# Design review of an antibody Fv against a KTSC domain-containing protein

The starting design was an antibody Fv modelled against a KTSC domain-containing protein from Burkholderiaceae. Its heavy chain lay across the target's strands, its light chain reached a helix, and both met at a target loop.

Target sequence: MSKITEAEFSDAAKNNAIKHASVVRTDKGYLFVVELSWKEGLHTLYTFRNEPRTWASLDRMMNYFEKHDLNVSVITLQWKPKS

Starting design: VH: EVQLVESGGGLVQPGGSLRLSCAASGFTFSDEDMNWVRQAPGKGLEWVGEIRNIYLGYTTHYAESVKGRFTISRDDSKNSLYLQMNSLKTEDTAVYYCARLIATVVGGGFEPKSRLPWGQGTTVTVSS VL: DIVMTQTPLSLSVTPGQPASISCKSSQSLLGYKGHYYLNWVLQKPGQSPQRLIYELSKRDSGVPDRFSGSGSGTDFTLKISRVEAEDVGVYYCMQRVNGYTFGQGTKLEIK

Co-folded model of the target and the binder:
Amino acid sequence: MSKITEAEFSDAAKNNAIKHASVVRTDKGYLFVVELSWKEGLHTLYTFRNEPRTWASLDRMMNYFEKHDLNVSVITLQWKPKS
Amino acid sequence: EVQLVESGGGLVQPGGSLRLSCAASGFTFSDEDMNWVRQAPGKGLEWVGEIRNIYLGYTTHYAESVKGRFTISRDDSKNSLYLQMNSLKTEDTAVYYCARLIATVVGGGFEPKSRLPWGQGTTVTVSS
Amino acid sequence: DIVMTQTPLSLSVTPGQPASISCKSSQSLLGYKGHYYLNWVLQKPGQSPQRLIYELSKRDSGVPDRFSGSGSGTDFTLKISRVEAEDVGVYYCMQRVNGYTFGQGTKLEIK
Repeated sequence: MSKITEAEFSDAAKNNAIKHASVVRTDKGYLFVVELSWKEGLHTLYTFRNEPRTWASLDRMMNYFEKHDLNVSVITLQWKPKS
Repeated sequence: EVQLVESGGGLVQPGGSLRLSCAASGFTFSDEDMNWVRQAPGKGLEWVGEIRNIYLGYTTHYAESVKGRFTISRDDSKNSLYLQMNSLKTEDTAVYYCARLIATVVGGGFEPKSRLPWGQGTTVTVSS
Repeated sequence: DIVMTQTPLSLSVTPGQPASISCKSSQSLLGYKGHYYLNWVLQKPGQSPQRLIYELSKRDSGVPDRFSGSGSGTDFTLKISRVEAEDVGVYYCMQRVNGYTFGQGTKLEIK
């Protein structure tokens, strides 16, 4: 997956430029994946350390979404068994 | 090698039903949006519909000309895409392709240089 | 539905000469941050279609740099700077703003 920075995500969220959001459960926590209105493909939120951003709990992730005024009607939770 | 192989085409009378299948291989099928596109004899391409990938909740969208009559589904465990066609009309006569129209997982580390695959097509003829 | 109109519908070109194909949309394909929802697809004789250009001007992998896409608003152009024998086929523009819609196609032949 391509990456999106926290700054780019914050801008996209405030401008209603996120078409779809998905939460992916992994062995290292929850990942956040977005479809953007201006870029082809899916993008994973990355930290400033150039690593995928993960959350230990959905509550912490939801607090992050609220902080950024994420405006999507549906967030899907993708459940995928260990590969 | 990435492959898409359609099957299930044939001759059917107006008002009839037919189910097409598309077998996928050589890529992570669940990660990709899938589409049906058709081409009537001697005519251009017409988009039929899409089904989104697992990350986008498997939602479907259809061209107005087929909405309510056609249903797209997928079975990621079988790497398969389906098109259920009901209430068929003579205007539905075409070669039907399954296709990846966009690179949904771009730069996902496999085949970033590959062109997006289309199948060879399967022919549906709707005639009295 | 967004209507895509191509001109010409047929084009015969001497090898080595340039070619230009026009595509017009019934509404703007301009998106957020200046992105355009326009692709070009080629169907070579006896083959399935394949994408050439996405996001107005970006070439897919393996597409020669003699192909270029441009345009703005509702008016788009695919240019081939020097036509080669392998370029024969039918070229379609395609929008992806709301669903997908193809133009009628432009058949390119070698003269």

All structures and binding effects described here came from computational prediction, and none from laboratory measurement. Residues are numbered sequentially along each chain.

Heavy-chain Y55 rested against target M1, V24, L42 and Q78, while heavy-chain R52 formed a salt bridge with target E35. Light-chain Y32 sat among target D11, N15, A17 and W38. The target loop from S37 to L42 was held by CDR-H3 and several light-chain residues.

1. The first variant combined heavy-chain A103->H with light-chain Y32->A and H35->I. The alanine had grazed target E40 and G41, both light-chain rings had leaned on target W38, and the tyrosine had hydrogen-bonded to target D11. The set was predicted to impair binding severely, and no reliable pose emerged. Losing both rings may have been responsible, but the substitutions were not tested separately.

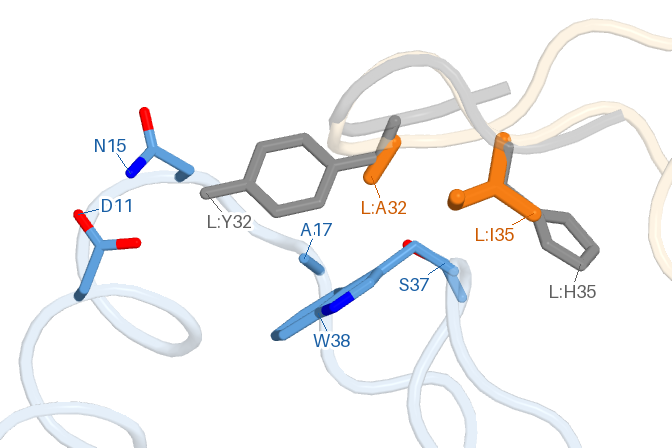
Light-chain Y32->A and H35->I near target D11, N15 and W38, with old side chains gray, new ones orange and target residues blue. Each close-up shows one of several predicted models, with close polar atoms joined by dashes; the text follows the consensus of the predictions, so the two can differ.

2. Light-chain Y37->S replaced a CDR-L1 tyrosine that lay against target S37 and hydrogen-bonded to its backbone. This was predicted to improve binding greatly, and the variant became the incumbent. The serine made only glancing contact with target S37, so the contacts did not explain the gain. The bulky ring may have hindered seating against the loop.

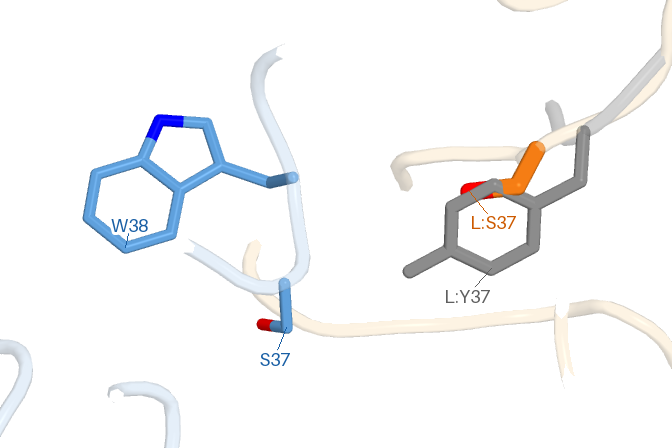
Light-chain Y37->S beside target S37 and W38.

3. Light-chain E55->K reversed the charge of a CDR-L2 residue that touched target K39 and hydrogen-bonded to the backbone of target E40. A large impairment of binding was predicted. The lysine only skimmed the loop, and heavy-chain A103 lost its backbone hydrogen bond to target E40. A positive charge beside target K39 was plausibly unfavorable.

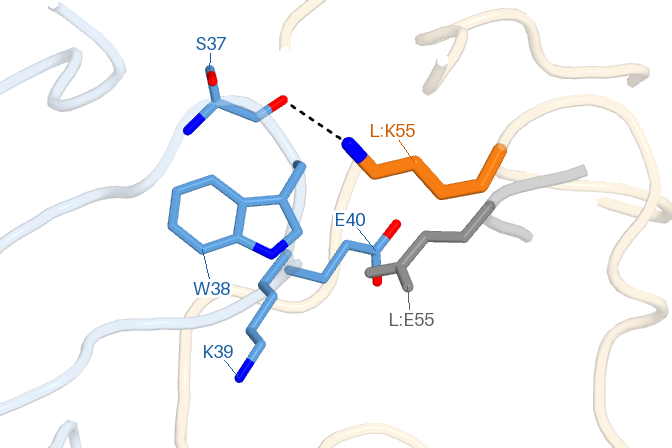
Light-chain E55->K with target S37, W38, K39 and E40.

4. Light-chain Y32->Q exchanged the CDR-L1 tyrosine, which in the incumbent bonded to target D11 and contacted target A12, N15, A17 and W38. The substitution was predicted to impair binding. Of those partners, glutamine kept only A17 and W38, suggesting that a flexible amide filled the space between helix and loop less well than a ring.

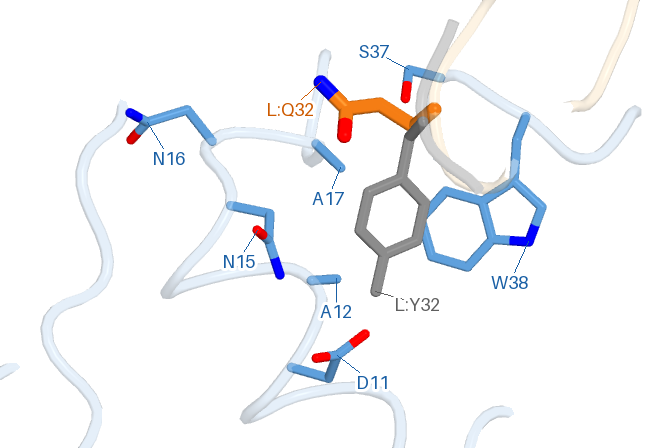
Light-chain Y32->Q among target D11, A12, N15, A17 and W38.

5. Light-chain R96->M neutralized a CDR-L3 arginine that sat near the like-charged target K19. Binding was predicted to be impaired. Methionine found no lasting target contact, although heavy-chain I54 and Y55 gained backbone hydrogen bonds. The arginine reached target E35 in several other variants, so its charge may have been useful despite the nearby lysine.

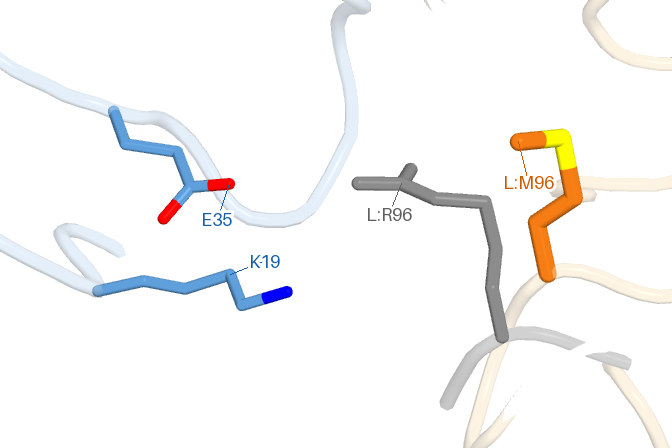
Light-chain R96->M with target K19 and E35.

6. Heavy-chain R52->N, Y55->S and T104->N were made together. The arginine had paired with target E35, and the threonine had bonded backbone to backbone with target L42. The tyrosine had covered target M1, V24, L42 and K80, with hydrogen bonds to target S22 and K80. The combination was predicted to impair binding sharply, and the Fv could not be placed with confidence. Losing a salt bridge and a large ring together was a likely cause.

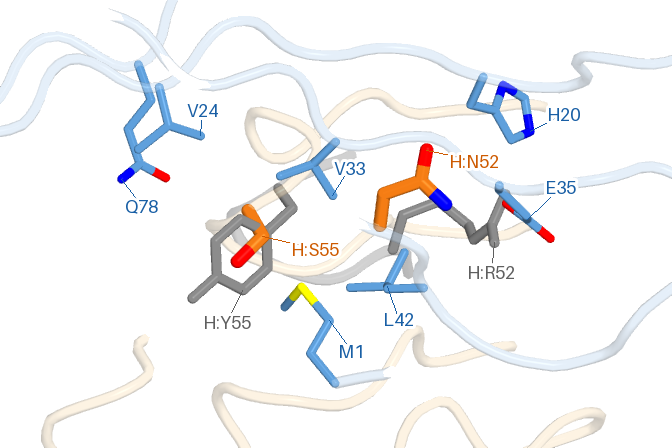
Heavy-chain Y55->S and R52->N near target M1, V24, E35 and L42.

7. Heavy-chain I54->R and Y55->E were joined by light-chain R96->Y. The isoleucine had brushed target Q78, the tyrosine had covered the nonpolar patch around target V24, and the arginine had lain near target K19. The prediction was for heavily impaired binding, with no dependable pose. Placing charge on that patch probably contributed, though each substitution's share was unresolved.

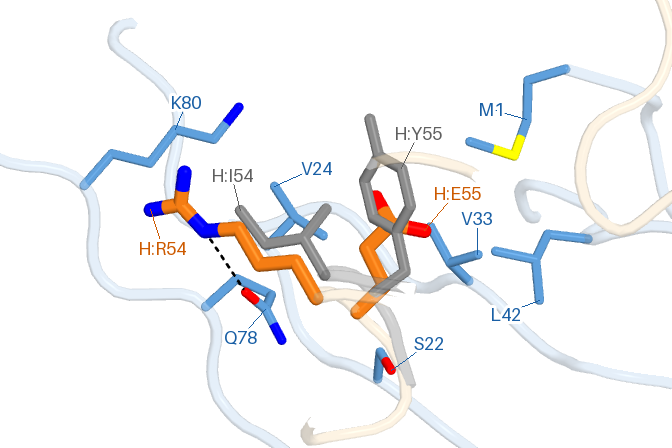
Heavy-chain Y55->E and I54->R near target V24, L42, Q78 and K80.

8. Light-chain E55->Y put a ring where glutamate had met target K39 and the backbone of target E40. Predicted binding was essentially unchanged, and the incumbent stayed. Tyrosine lay along target W38, K39 and E40, apparently trading a hydrogen bond for packing. Heavy-chain A103 lost its bond to target E40 here too, so that loss alone was unlikely to explain the lysine result in variant 3.

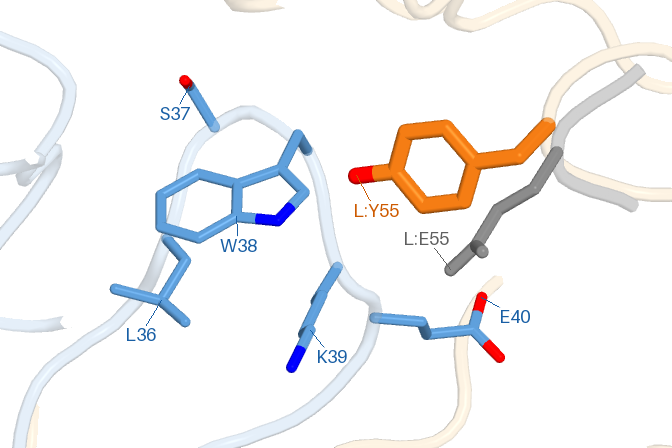
Light-chain E55->Y alongside target W38, K39 and E40.

9. This variant carried heavy-chain I54->L with light-chain Y32->I and H35->Y. The original residues had, respectively, grazed target Q78, spanned target D11 and W38, and rested on target W38. Together the substitutions were predicted to impair binding. The new tyrosine still met W38 and the leucine remained peripheral, while light-chain I32 lost target D11 and A12. That loss was the likeliest cause, although it was not isolated.

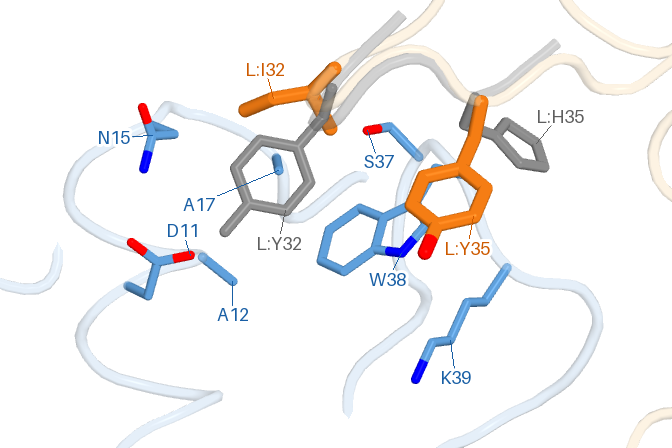
Light-chain Y32->I and H35->Y with target D11, A12, N15 and W38.

10. Heavy-chain Y55->D placed a short acid where the CDR-H2 ring had covered target M1, V24, L42 and K80. On its own it was predicted to impair binding drastically, leaving no trustworthy pose. A carboxylate is costly to remove from water, and this one presumably offered the nonpolar patch little in return.

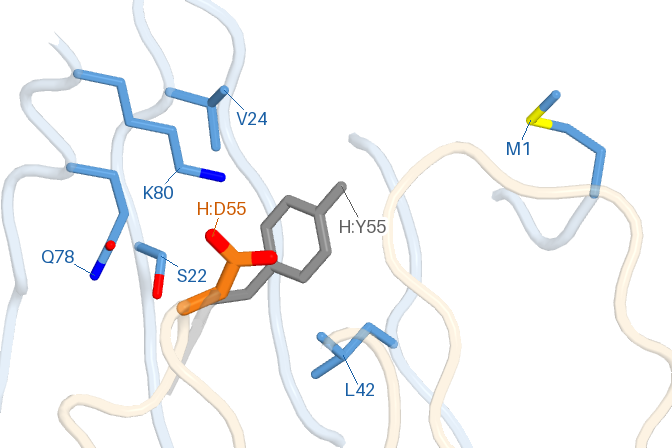
Heavy-chain Y55->D with target M1, V24, L42 and K80.

11. Light-chain Y32->K introduced a positive charge where tyrosine had hydrogen-bonded to target D11 and leaned on target W38. Impaired binding was predicted. Lysine contacted target N16, A17 and S37 and formed no salt bridge with D11, so it seemed to give up the ring's packing without gaining a charge pair.

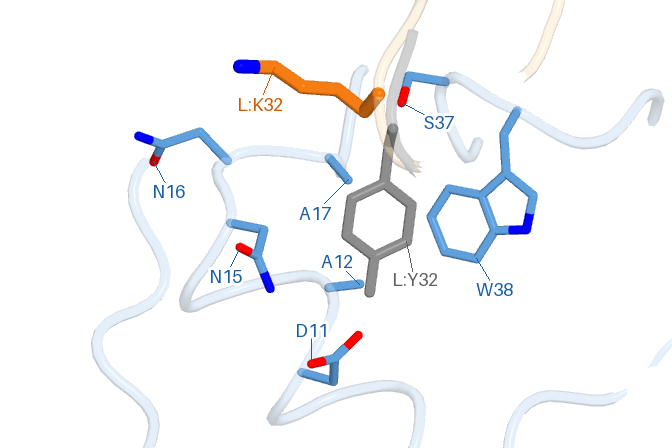
Light-chain Y32->K among target D11, N16, A17, S37 and W38.

12. Light-chain Y32->F removed only the hydroxyl from the tyrosine that bonded to target D11. Binding was predicted to stay about level, and the incumbent was retained. Phenylalanine touched target D11, A12, N15, A17 and W38 without the hydrogen bond, implying that the ring supplied most of this position's value.

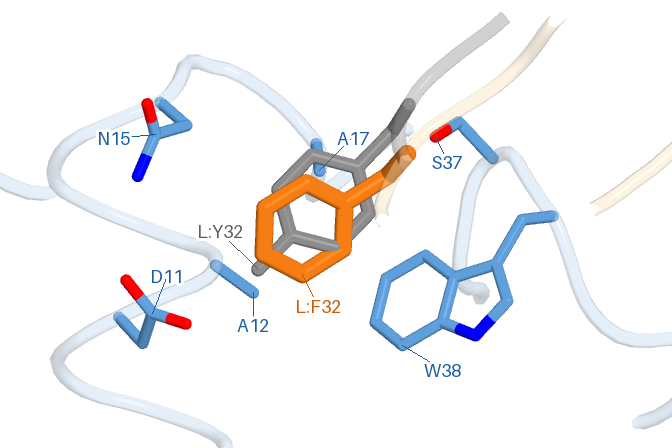
Light-chain Y32->F among target D11, A12, N15, A17 and W38.

13. Heavy-chain G107->L added a side chain at a CDR-H3 position with no persistent target contact. It made no appreciable difference to predicted binding and was not kept. Leucine likewise found no stable partner, which suggested room for bulk but little to gain from it.

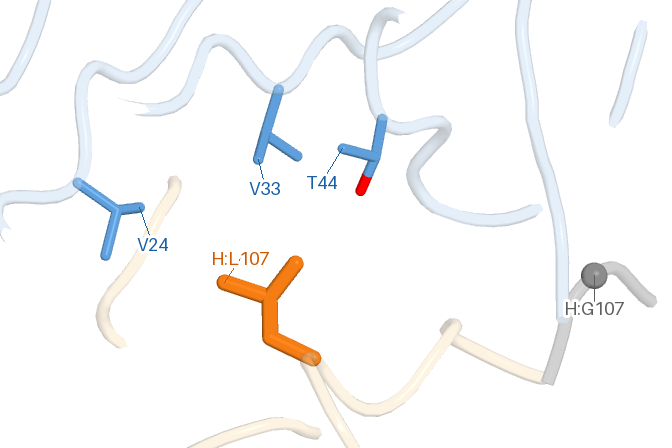
Heavy-chain G107->L with target V24, V33 and T44, the old binder overlaid on the new pose.

14. Light-chain Y32->L put a branched aliphatic side chain in place of the ring between the target helix and target W38. This variant was predicted to impair binding. Leucine retained target A12, N15, A17 and W38 but lost target D11. Set beside the phenylalanine result, this suggested that a ring's reach and flat shape mattered beyond hydrophobicity.

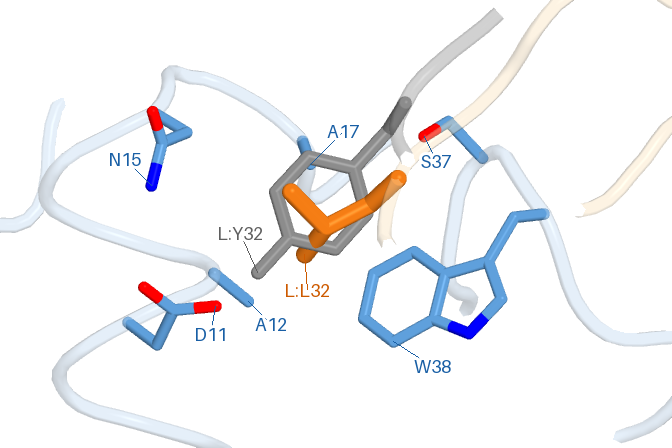
Light-chain Y32->L near target D11, A12, N15, A17 and W38.

15. Heavy-chain I54->Q, Y55->Q and L56->R changed adjoining CDR-H2 residues. The isoleucine had skimmed target Q78, the tyrosine had occupied the nonpolar patch, and the leucine had touched target H20, E35 and L42. Binding was predicted to be greatly impaired. The new arginine formed a salt bridge with target E35, but heavy-chain Q55 touched only target S22 and Q78, and heavy-chain Q54 held no contact. Uncovering the patch probably outweighed the added charge pair.

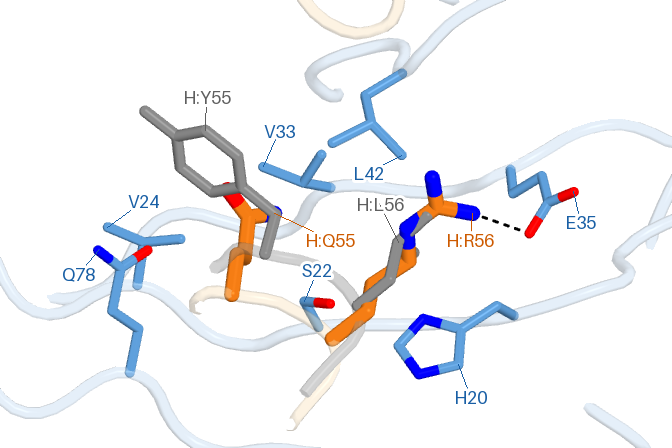
Heavy-chain Y55->Q and L56->R with target H20, S22, V24, E35 and L42.

16. Heavy-chain Y55->E, now alone, replaced the ring on target M1, V24, L42 and K80. It was predicted to impair binding. Glutamate kept the backbone hydrogen bond to target S22 and touched target L42 and Q78, but left M1 and V24. Its extra methylene may have preserved some packing, making it less damaging than aspartate.

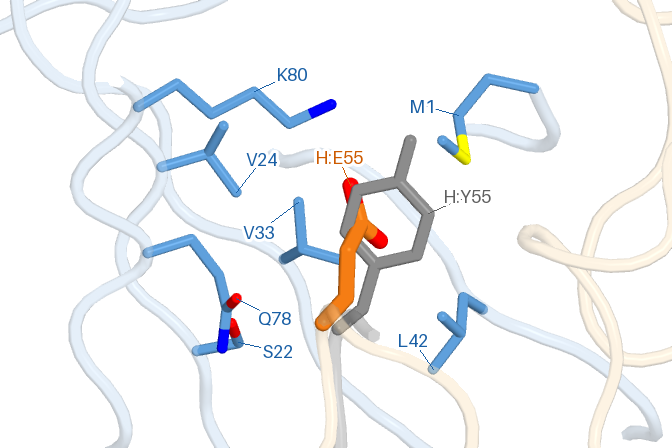
Heavy-chain Y55->E with target M1, S22, V24, L42 and Q78.

17. Heavy-chain V106->I in CDR-H3 accompanied light-chain G31->Q in CDR-L1 and V97->L in CDR-L3. None of the old residues had maintained a target contact. The set was predicted to improve binding, and this variant became the incumbent. Glutamine hydrogen-bonded to the backbone of target S37 and lay against target S37 and W38. The other two stayed out of steady contact, and heavy-chain Y55 lost its hydrogen bond to target K80. The glutamine offered the most visible explanation, but no variant tested it alone.

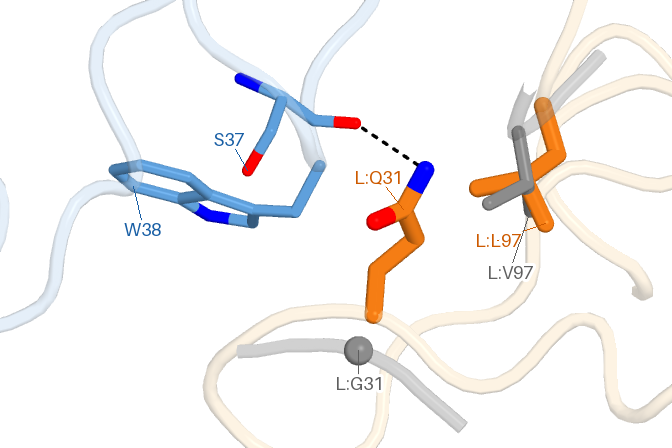
Light-chain G31->Q and V97->L with target S37 and W38.

Variant 17 was the best design overall, carrying heavy-chain V106->I and light-chain G31->Q, Y37->S and V97->L. It was predicted to improve binding greatly over the start, and its interface was modelled with moderate confidence.

Final design: VH: EVQLVESGGGLVQPGGSLRLSCAASGFTFSDEDMNWVRQAPGKGLEWVGEIRNIYLGYTTHYAESVKGRFTISRDDSKNSLYLQMNSLKTEDTAVYYCARLIATVIGGGFEPKSRLPWGQGTTVTVSS VL: DIVMTQTPLSLSVTPGQPASISCKSSQSLLQYKGHYSLNWVLQKPGQSPQRLIYELSKRDSGVPDRFSGSGSGTDFTLKISRVEAEDVGVYYCMQRLNGYTFGQGTKLEIK

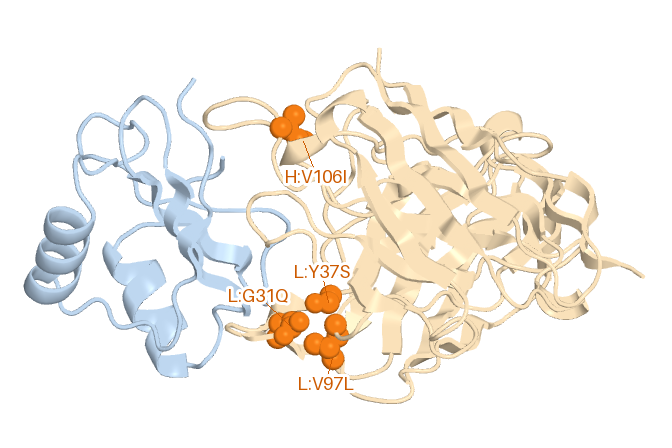
The whole final complex, with the target pale blue, the binder pale orange and side chains that differ from the start shown as orange spheres.

The predictions favored two aromatic anchors. One was heavy-chain Y55 on target M1, V24, V33 and L42, where every replacement tried was polar or acidic and fared worse. The other was light-chain position 32, between the target helix and target W38, where tyrosine and phenylalanine served about equally and leucine, glutamine and lysine fell short. The best model also kept salt bridges from heavy-chain R52 to target E35 and from light-chain R51 to target E40, plus backbone pairing of heavy-chain T104 with target L42, though none was tested alone.

Beside target S37, the predictions strongly favored a small serine over tyrosine at light-chain position 37 and, more tentatively, glutamine at light-chain position 31. They accepted glutamate or tyrosine at light-chain position 55 and preferred arginine to methionine at light-chain position 96. They argued most clearly against lysine at light-chain position 55, next to target K39, and against giving up either aromatic anchor, especially for a short acid on the nonpolar patch.